Student: The target is a thiamine biosynthesis protein from Leptospirillum ferrooxidans: MSDDEHIYVNGDPYVFSRGKTVTVLLEELGFADRQVVVELNLLILQKEEWHQTGLNPGDRVEIIGFVGGGSLLFPTCL

The starting binder is an antibody Fv: VH: EVQLQQSGPELVKPGASVKVSCKASGYTFTGNRLYWVKQNHGESLEWIAYIIPVVGIAFYNQKFQGKATVTLDKSSSTAFMHLNSLTSEDSAVYYCARLSRDDYFWGQGTLVTVSA VL: QAVVTQESALTTSPGETVTLTCRSSTGAVINNPIVNWVQEKPDHLFSGLIGVKNKRYPGVPARFSGSLTGDKAVLTITGAQTEDEAIYFCALDRNFRQVFGGGTKLTVL

Structure prediction before any mutation:
Amino acid sequence: MSDDEHIYVNGDPYVFSRGKTVTVLLEELGFADRQVVVELNLLILQKEEWHQTGLNPGDRVEIIGFVGGGSLLFPTCL
Amino acid sequence: EVQLQQSGPELVKPGASVKVSCKASGYTFTGNRLYWVKQNHGESLEWIAYIIPVVGIAFYNQKFQGKATVTLDKSSSTAFMHLNSLTSEDSAVYYCARLSRDDYFWGQGTLVTVSA
Amino acid sequence: QAVVTQESALTTSPGETVTLTCRSSTGAVINNPIVNWVQEKPDHLFSGLIGVKNKRYPGVPARFSGSLTGDKAVLTITGAQTEDEAIYFCALDRNFRQVFGGGTKLTVL
Repeated sequence: MSDDEHIYVNGDPYVFSRGKTVTVLLEELGFADRQVVVELNLLILQKEEWHQTGLNPGDRVEIIGFVGGGSLLFPTCL
Repeated sequence: EVQLQQSGPELVKPGASVKVSCKASGYTFTGNRLYWVKQNHGESLEWIAYIIPVVGIAFYNQKFQGKATVTLDKSSSTAFMHLNSLTSEDSAVYYCARLSRDDYFWGQGTLVTVSA
Repeated sequence: QAVVTQESALTTSPGETVTLTCRSSTGAVINNPIVNWVQEKPDHLFSGLIGVKNKRYPGVPARFSGSLTGDKAVLTITGAQTEDEAIYFCALDRNFRQVFGGGTKLTVL
């Protein structure tokens, strides 16, 4: 796969169109209705920033899910 | 002017506990993970844990599960690491560190000495 | 559990180019981790050198550069100086986990 067409999600290459947002990524991954922490290139994003934050090739996105009550679900296959 | 100010050295007996603090300033505390690192006998480094300050959730190196507990207080921008059931193998320098796009900034270290 | 291997010691001279390597037993380097290079000088003085996308942190001299080559991360010091005598650690960060290499002691004579 070409580096020009990838972001990295939890370290795995992911084909994603330039300029689409974090919100769109979360929808594609099935996290639209989940509580997650999103870190873009080592910066933890506020949820209010997701819809206006565009992603570009080479971006490193770390996504970690958790459930109410503070429990953390860590994606094991990532 | 990022700063990570750690608490002072500790001399403790085997079986005791210690709590190390790390006060952050000069950046948005909730914007980055905060790491805890052990330096063994002056050279090797081991990741202990990190904490995600915005949610207060910590992740642990399996080696330190049950040994270390990491917490924080957002209002004072301070992280804490509690080490329990200390043995001589826990004698080390312990650091907090902030990893960001702009630096990998380390606290000054906290010497913990466990002596029988 | 991943093991990250670095040269234990290297010796160079002022003005020489030296390369330090960082390799993971689980192939974590080839799985695109965030690679950080950290310098330790005497009295436990740690400074970040290279971070995400192999970018030098602000204030780090231009003689330091990071790269990925095959199965390893590489720190290159082009024109080493006596003040570069230090211990250099790589740290591989992926999936919210970090693994340190054993550190390379660089001597500049």

Where do they meet?

Tutor: Structures and outcomes here are computed, so every verdict reflects a predicted interface, not a measured affinity. Numbering is sequential along each chain; HC and LC mark the antibody's heavy and light chains, and unprefixed residues belong to the target.

The site combines strands with the loop around L42. HC L99, LC I34 and LC V52 surround L42, while the second heavy-chain loop covers hydrophobic V37, I64 and F66. Salt bridges join HC R33 to E39, LC K53 to D59 and LC R94 to D12.

Student: What does the first step, LC V52G with LC R97T, do?

Tutor: Predicted affinity is about unchanged, so the start remains the baseline, our best design so far. Glycine gives up valine's contact with L42, and LC K53 loses its salt bridge, suggesting that neither is essential. LC position 97 makes no lasting contact either way.

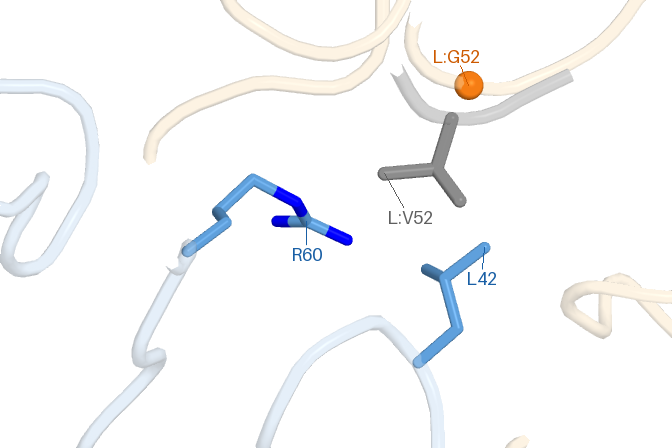
LC V52G near target L42 and R60, with the old side chain gray, the new orange and target residues blue. Throughout, dashed lines are the polar contacts of just the one model drawn; the text goes by what most predictions agree on, which may be fewer bonds.

Student: And HC R33N, HC I57V and LC P33G?

Tutor: A large predicted loss. HC R33 pairs with E39 in the baseline, HC I57 rests on F66, and LC P33 grazes R60. The variant cannot be placed reliably. Losing the positive charge is a plausible cause, but it is not isolated.

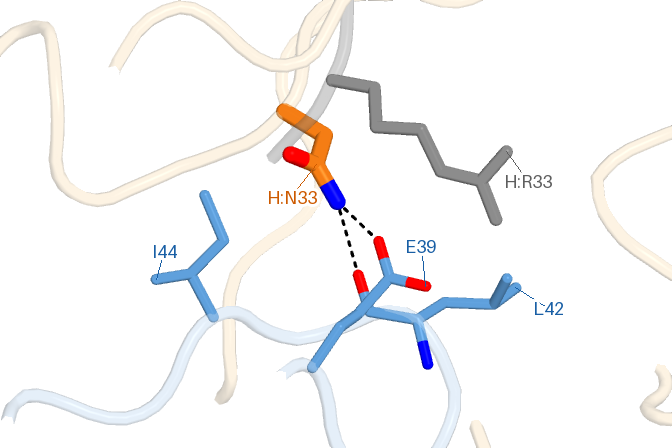
HC R33N near target E39, L42 and I44.

Student: What about HC G31N with LC N32G?

Tutor: This is expected to be a stronger binder and becomes the baseline. HC N31 keeps the backbone hydrogen bond to I44 and adds a side chain against L43. LC G32 leaves Y8 but still bonds to R60 through its backbone. HC R101 also engages L43 and the L40 backbone, so fuller coverage of that region may explain the gain.

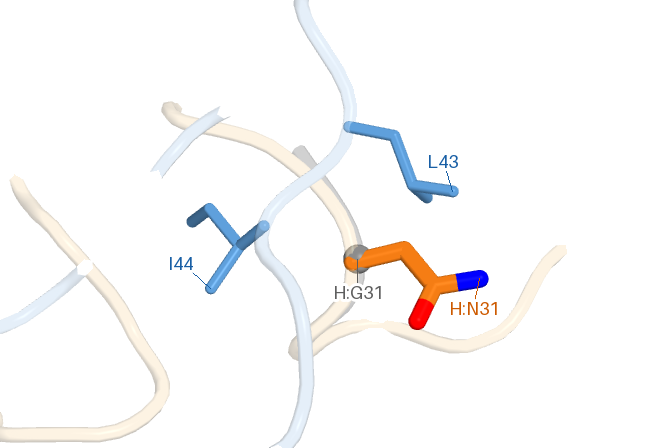
HC G31N near target L43 and I44.

Student: How about HC N32V, HC R33K and LC N31Y?

Tutor: Predicted affinity is lower. The lysine retains the E39 bridge and the tyrosine lies against Y8, but valine's side chain cannot replace asparagine's hydrogen bond to the L42 backbone. The recently gained L40 and L43 contacts disappear too.

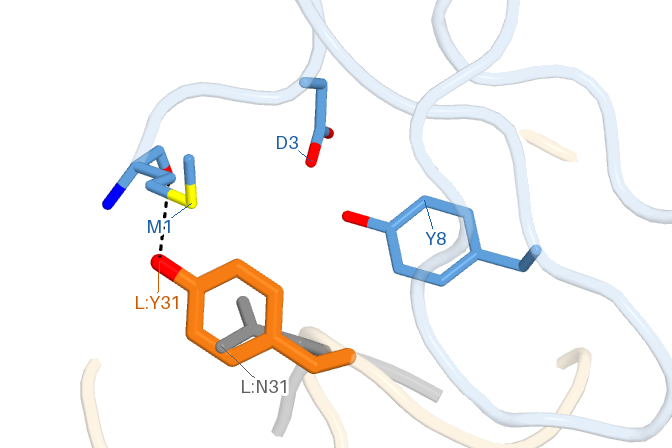
LC N31Y near target M1, D3 and Y8.

Student: And HC R101S with LC P33R?

Tutor: The prediction hardly moves, and the baseline stays. Serine gives up arginine's backbone bonds to L40 and N41 and its packing against N41 and L43, while LC R33 only brushes G11 and R60. Those HC R101 contacts may be dispensable, unless the other replacement compensates.

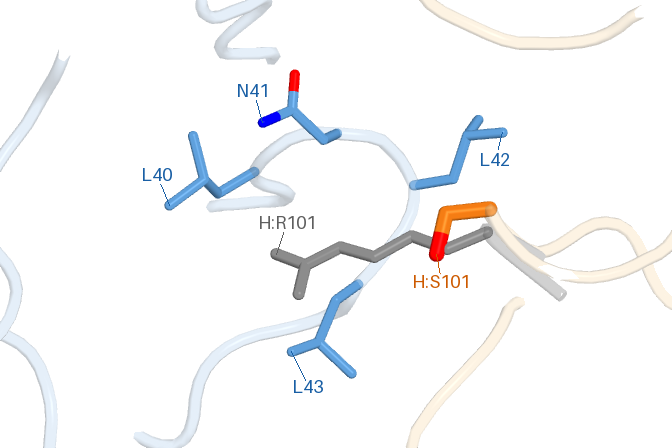
HC R101S near target L40, N41, L42 and L43.

Student: What follows from HC R33Y with HC R101V?

Tutor: Predicted affinity is far lower. The arginines serving E39 and the L40 to L43 stretch are both gone, and no reliable binding arrangement emerges. Since HC position 101 tolerates serine in the previous step, suspicion falls more on the missing E39 bridge.

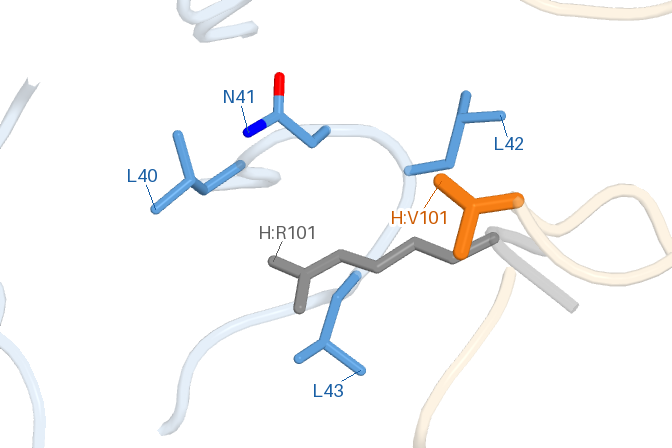
HC R101V near target L40, N41, L42 and L43.

Student: And HC R33H with HC V54Y?

Tutor: Again a large predicted loss, with no trustworthy placement. Histidine is short and mostly neutral, probably a poor partner for E39. Tyrosine also adds bulk where valine just reaches I44, so either could contribute.

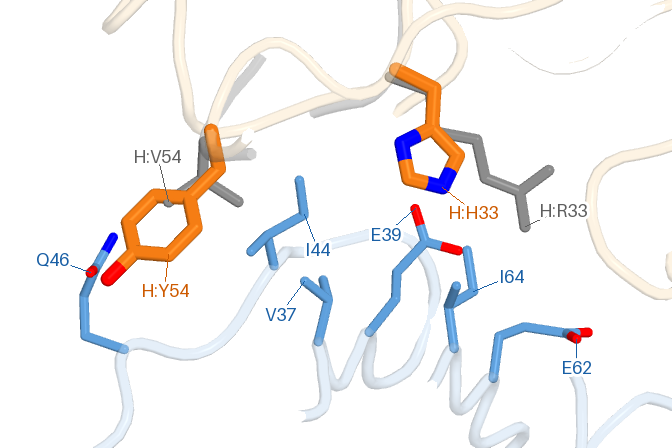
HC R33H and HC V54Y near target V37, E39, I44 and I64.

Student: What about HC L99Y with LC F96N?

Tutor: This is expected to be a much weaker binder. The tyrosine still meets L42. The asparagine bonds to E62 but abandons phenylalanine's contacts with I63, I64 and F74, and a polar bond may not repay that hydrophobic burial. HC R101 and LC R94 also lose contacts.

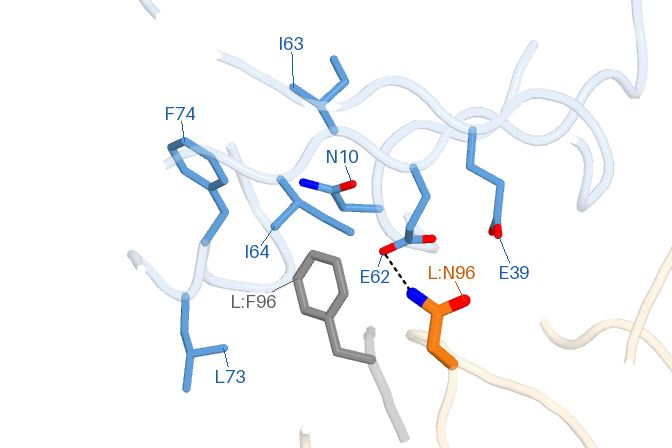
LC F96N near target E62, I63, I64 and F74.

Student: And HC F59L with LC N95S?

Tutor: A predicted gain, and both replacements carry forward. Leucine covers I64 as phenylalanine does. Where asparagine sits loosely, LC S95 hydrogen-bonds to the N10 backbone and uses its own backbone to bond with E62. The smaller residue may fit this polar spot better.

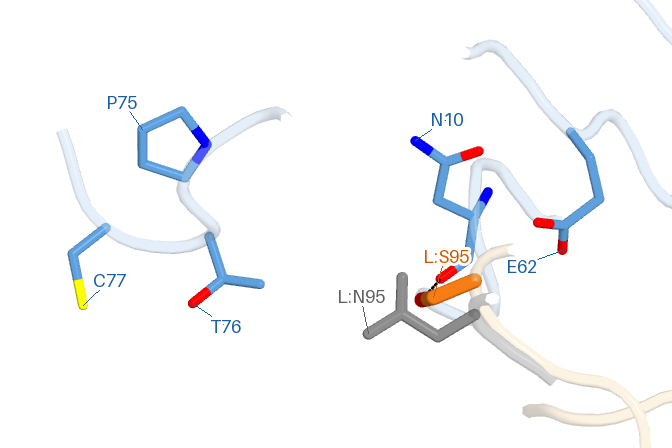
LC N95S near target N10, E62 and P75.

Student: How do HC V54L, LC N31S and LC P33H fare?

Tutor: Predicted affinity is higher, making this the baseline. The longer leucine settles against I44, which valine only skims. LC S31 gains a backbone hydrogen bond to R60, while the histidine merely grazes that residue. The leucine and serine seem the likelier contributors, though neither is isolated.

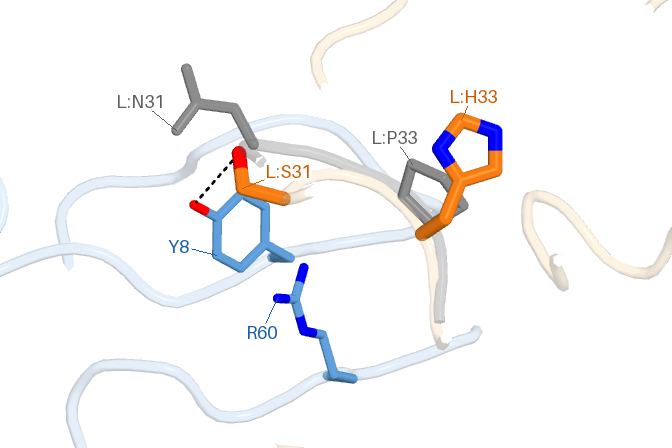
LC N31S and LC P33H near target Y8 and R60.

Student: And HC L59F with HC R101P?

Tutor: A predicted loss. Phenylalanine keeps I64 and adds F74. Proline touches L42 but drops arginine's contacts with L40, N41 and L43. Given the earlier tolerance of serine, proline's rigid backbone may be the problem, or else the return to phenylalanine.

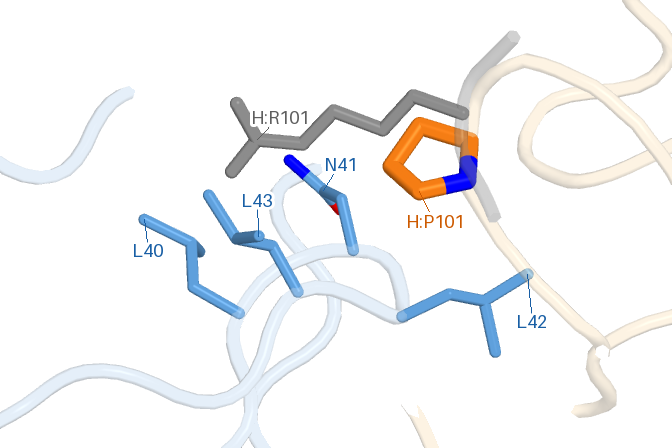
HC R101P near target L40, N41, L42 and L43.

Student: What about HC T30N, HC S100T and LC S31N?

Tutor: The variant is expected to be a weaker binder. Both heavy-chain positions remain marginal contacts. LC N31 trades the R60 backbone bond for packing against Y8, and HC R101 lets go of L43 and its backbone partners. Either shift could matter.

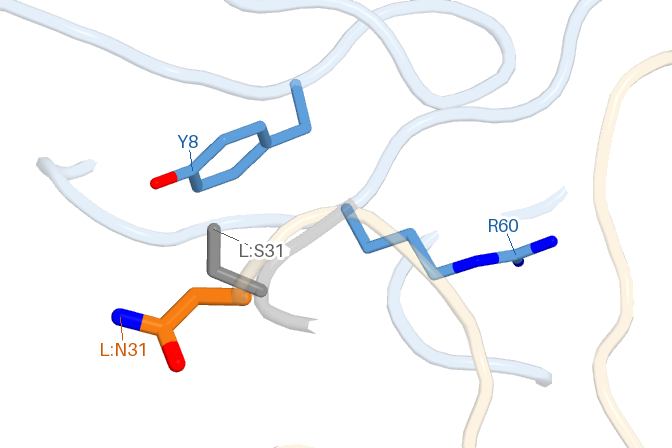
LC S31N near target Y8 and R60.

Student: And HC T30G, HC I57L and LC I34L?

Tutor: Predicted affinity is lower. The local contacts do not explain it: HC G30 stays peripheral, HC L57 adds S71 to F66 and G70, and LC L34 keeps L42 and R60. HC R101 again loses contacts, perhaps signalling a changed fit.

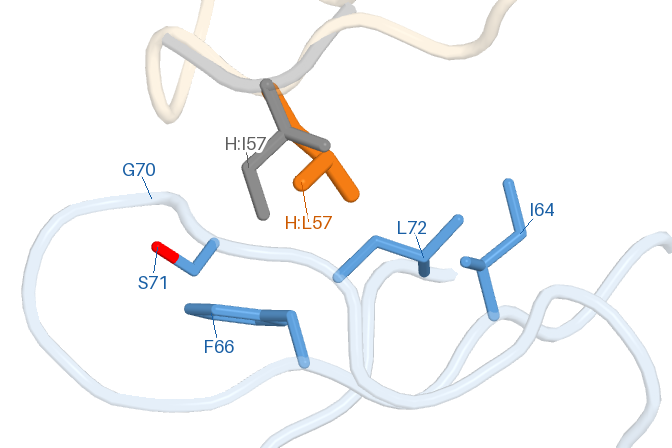
HC I57L near target F66, G70 and S71.

Student: What happens with HC G56D and HC D103G?

Tutor: There is no clear predicted change, so neither is kept. Neither position holds a lasting contact before or after, although LC H33 picks up a backbone bond to R60.

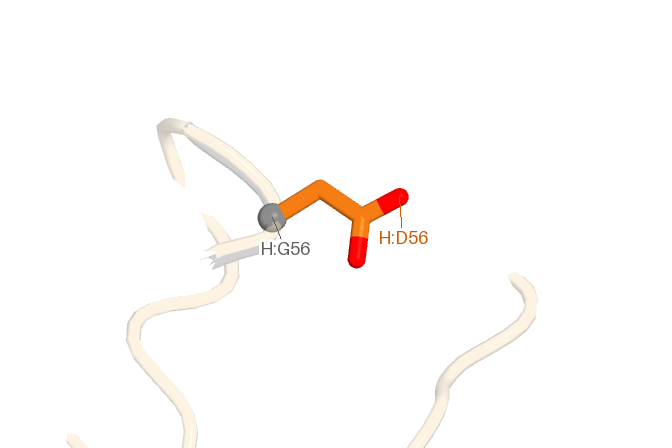
HC G56D, with no target residue close enough to draw.

Student: And LC S31G with LC R94M?

Tutor: Predicted affinity stays level, and the baseline stands. Glycine preserves the R60 bond, which needs only backbone. Methionine loses arginine's hold on G11 and D12, and LC S95 and LC F96 shed contacts too. New R60 contacts from LC H33 and LC V52 may compensate.

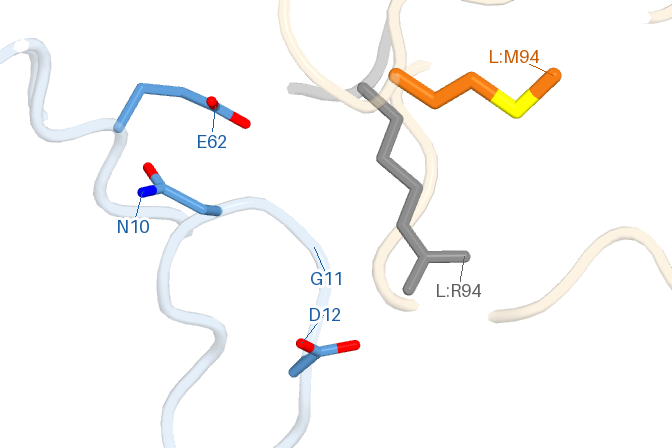
LC R94M near target N10, G11, D12 and E62.

Student: How about HC R33K with LC G32R?

Tutor: It is expected to bind about equally well and is not adopted. Lysine maintains the E39 bridge, consistent with positive charge being what matters there. LC R32 turns glancing contacts into G11 packing, a D12 salt bridge and a backbone bond to R60, which could mask a cost of the lysine.

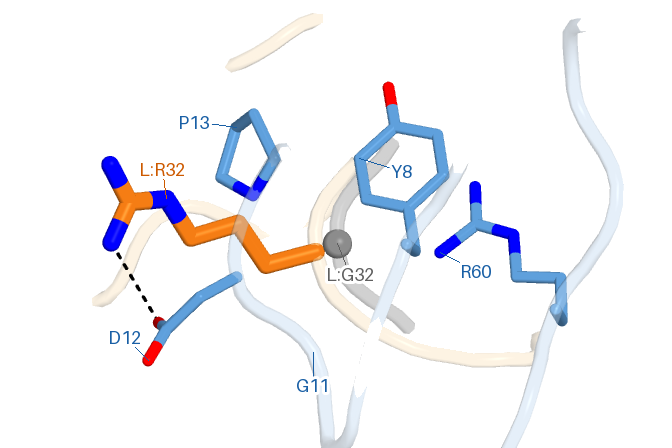
LC G32R near target G11, D12 and R60.

Student: And HC N31V with LC R94S?

Tutor: This step brings a predicted loss. Valine preserves the L43 and I44 contacts, whereas serine releases G11 and D12. Methionine gives those up too without a net penalty, so the missing bridge is an incomplete explanation. HC R101 also loses its hydrogen bonds here.

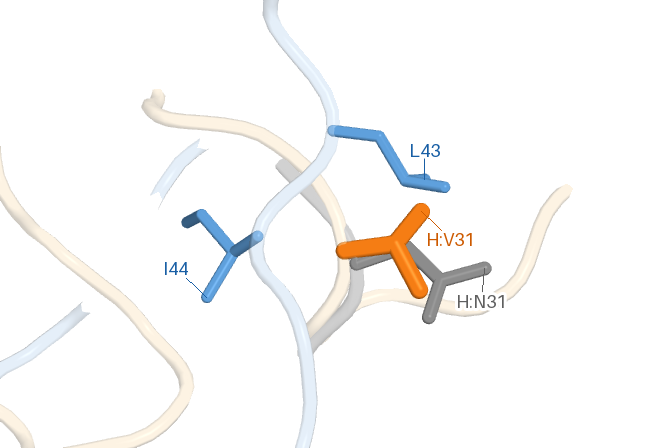
HC N31V near target L43 and I44.

Student: Which design is best overall?

Tutor: The one carrying HC G31N, HC V54L, HC F59L, LC N31S, LC N32G, LC P33H and LC N95S: VH: EVQLQQSGPELVKPGASVKVSCKASGYTFTNNRLYWVKQNHGESLEWIAYIIPLVGIALYNQKFQGKATVTLDKSSSTAFMHLNSLTSEDSAVYYCARLSRDDYFWGQGTLVTVSA VL: QAVVTQESALTTSPGETVTLTCRSSTGAVISGHIVNWVQEKPDHLFSGLIGVKNKRYPGVPARFSGSLTGDKAVLTITGAQTEDEAIYFCALDRSFRQVFGGGTKLTVL

Its predicted affinity is far higher than the start's, with moderate confidence in the modelled interface.

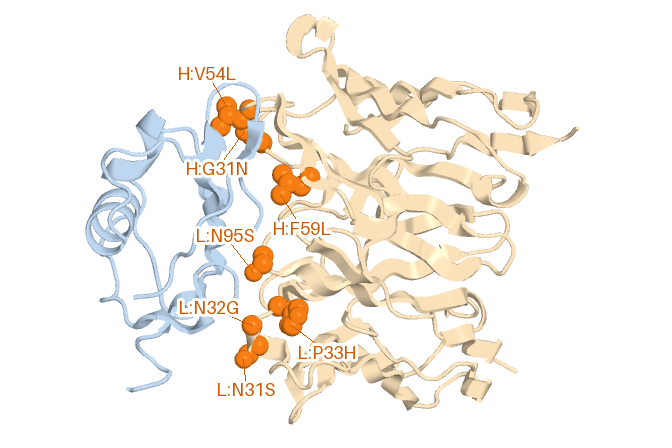
The final complex, with the target pale blue, the binder pale orange and side chains that differ from the start as orange spheres.

Student: So what does this target want from a binder?

Tutor: The predictions favor a positive side chain at HC position 33, facing E39. They favor hydrophobic cover around it: HC L54 on I44, HC I57 on F66, HC L59 and LC F96 on I64, and HC L99 and LC I34 on L42. Compact polar residues suit the exposed backbone, with HC N31 and HC N32 along the L42 loop and LC S95 beside N10, while serine or glycine at LC position 31 allows a backbone bond to R60.

They argue against uncharged residues at HC position 33 and, less directly, against proline at HC position 101 or a small polar residue at LC position 96. Extra salt bridges do not guarantee a predicted gain. Because every step combines replacements, each of these preferences remains an inference.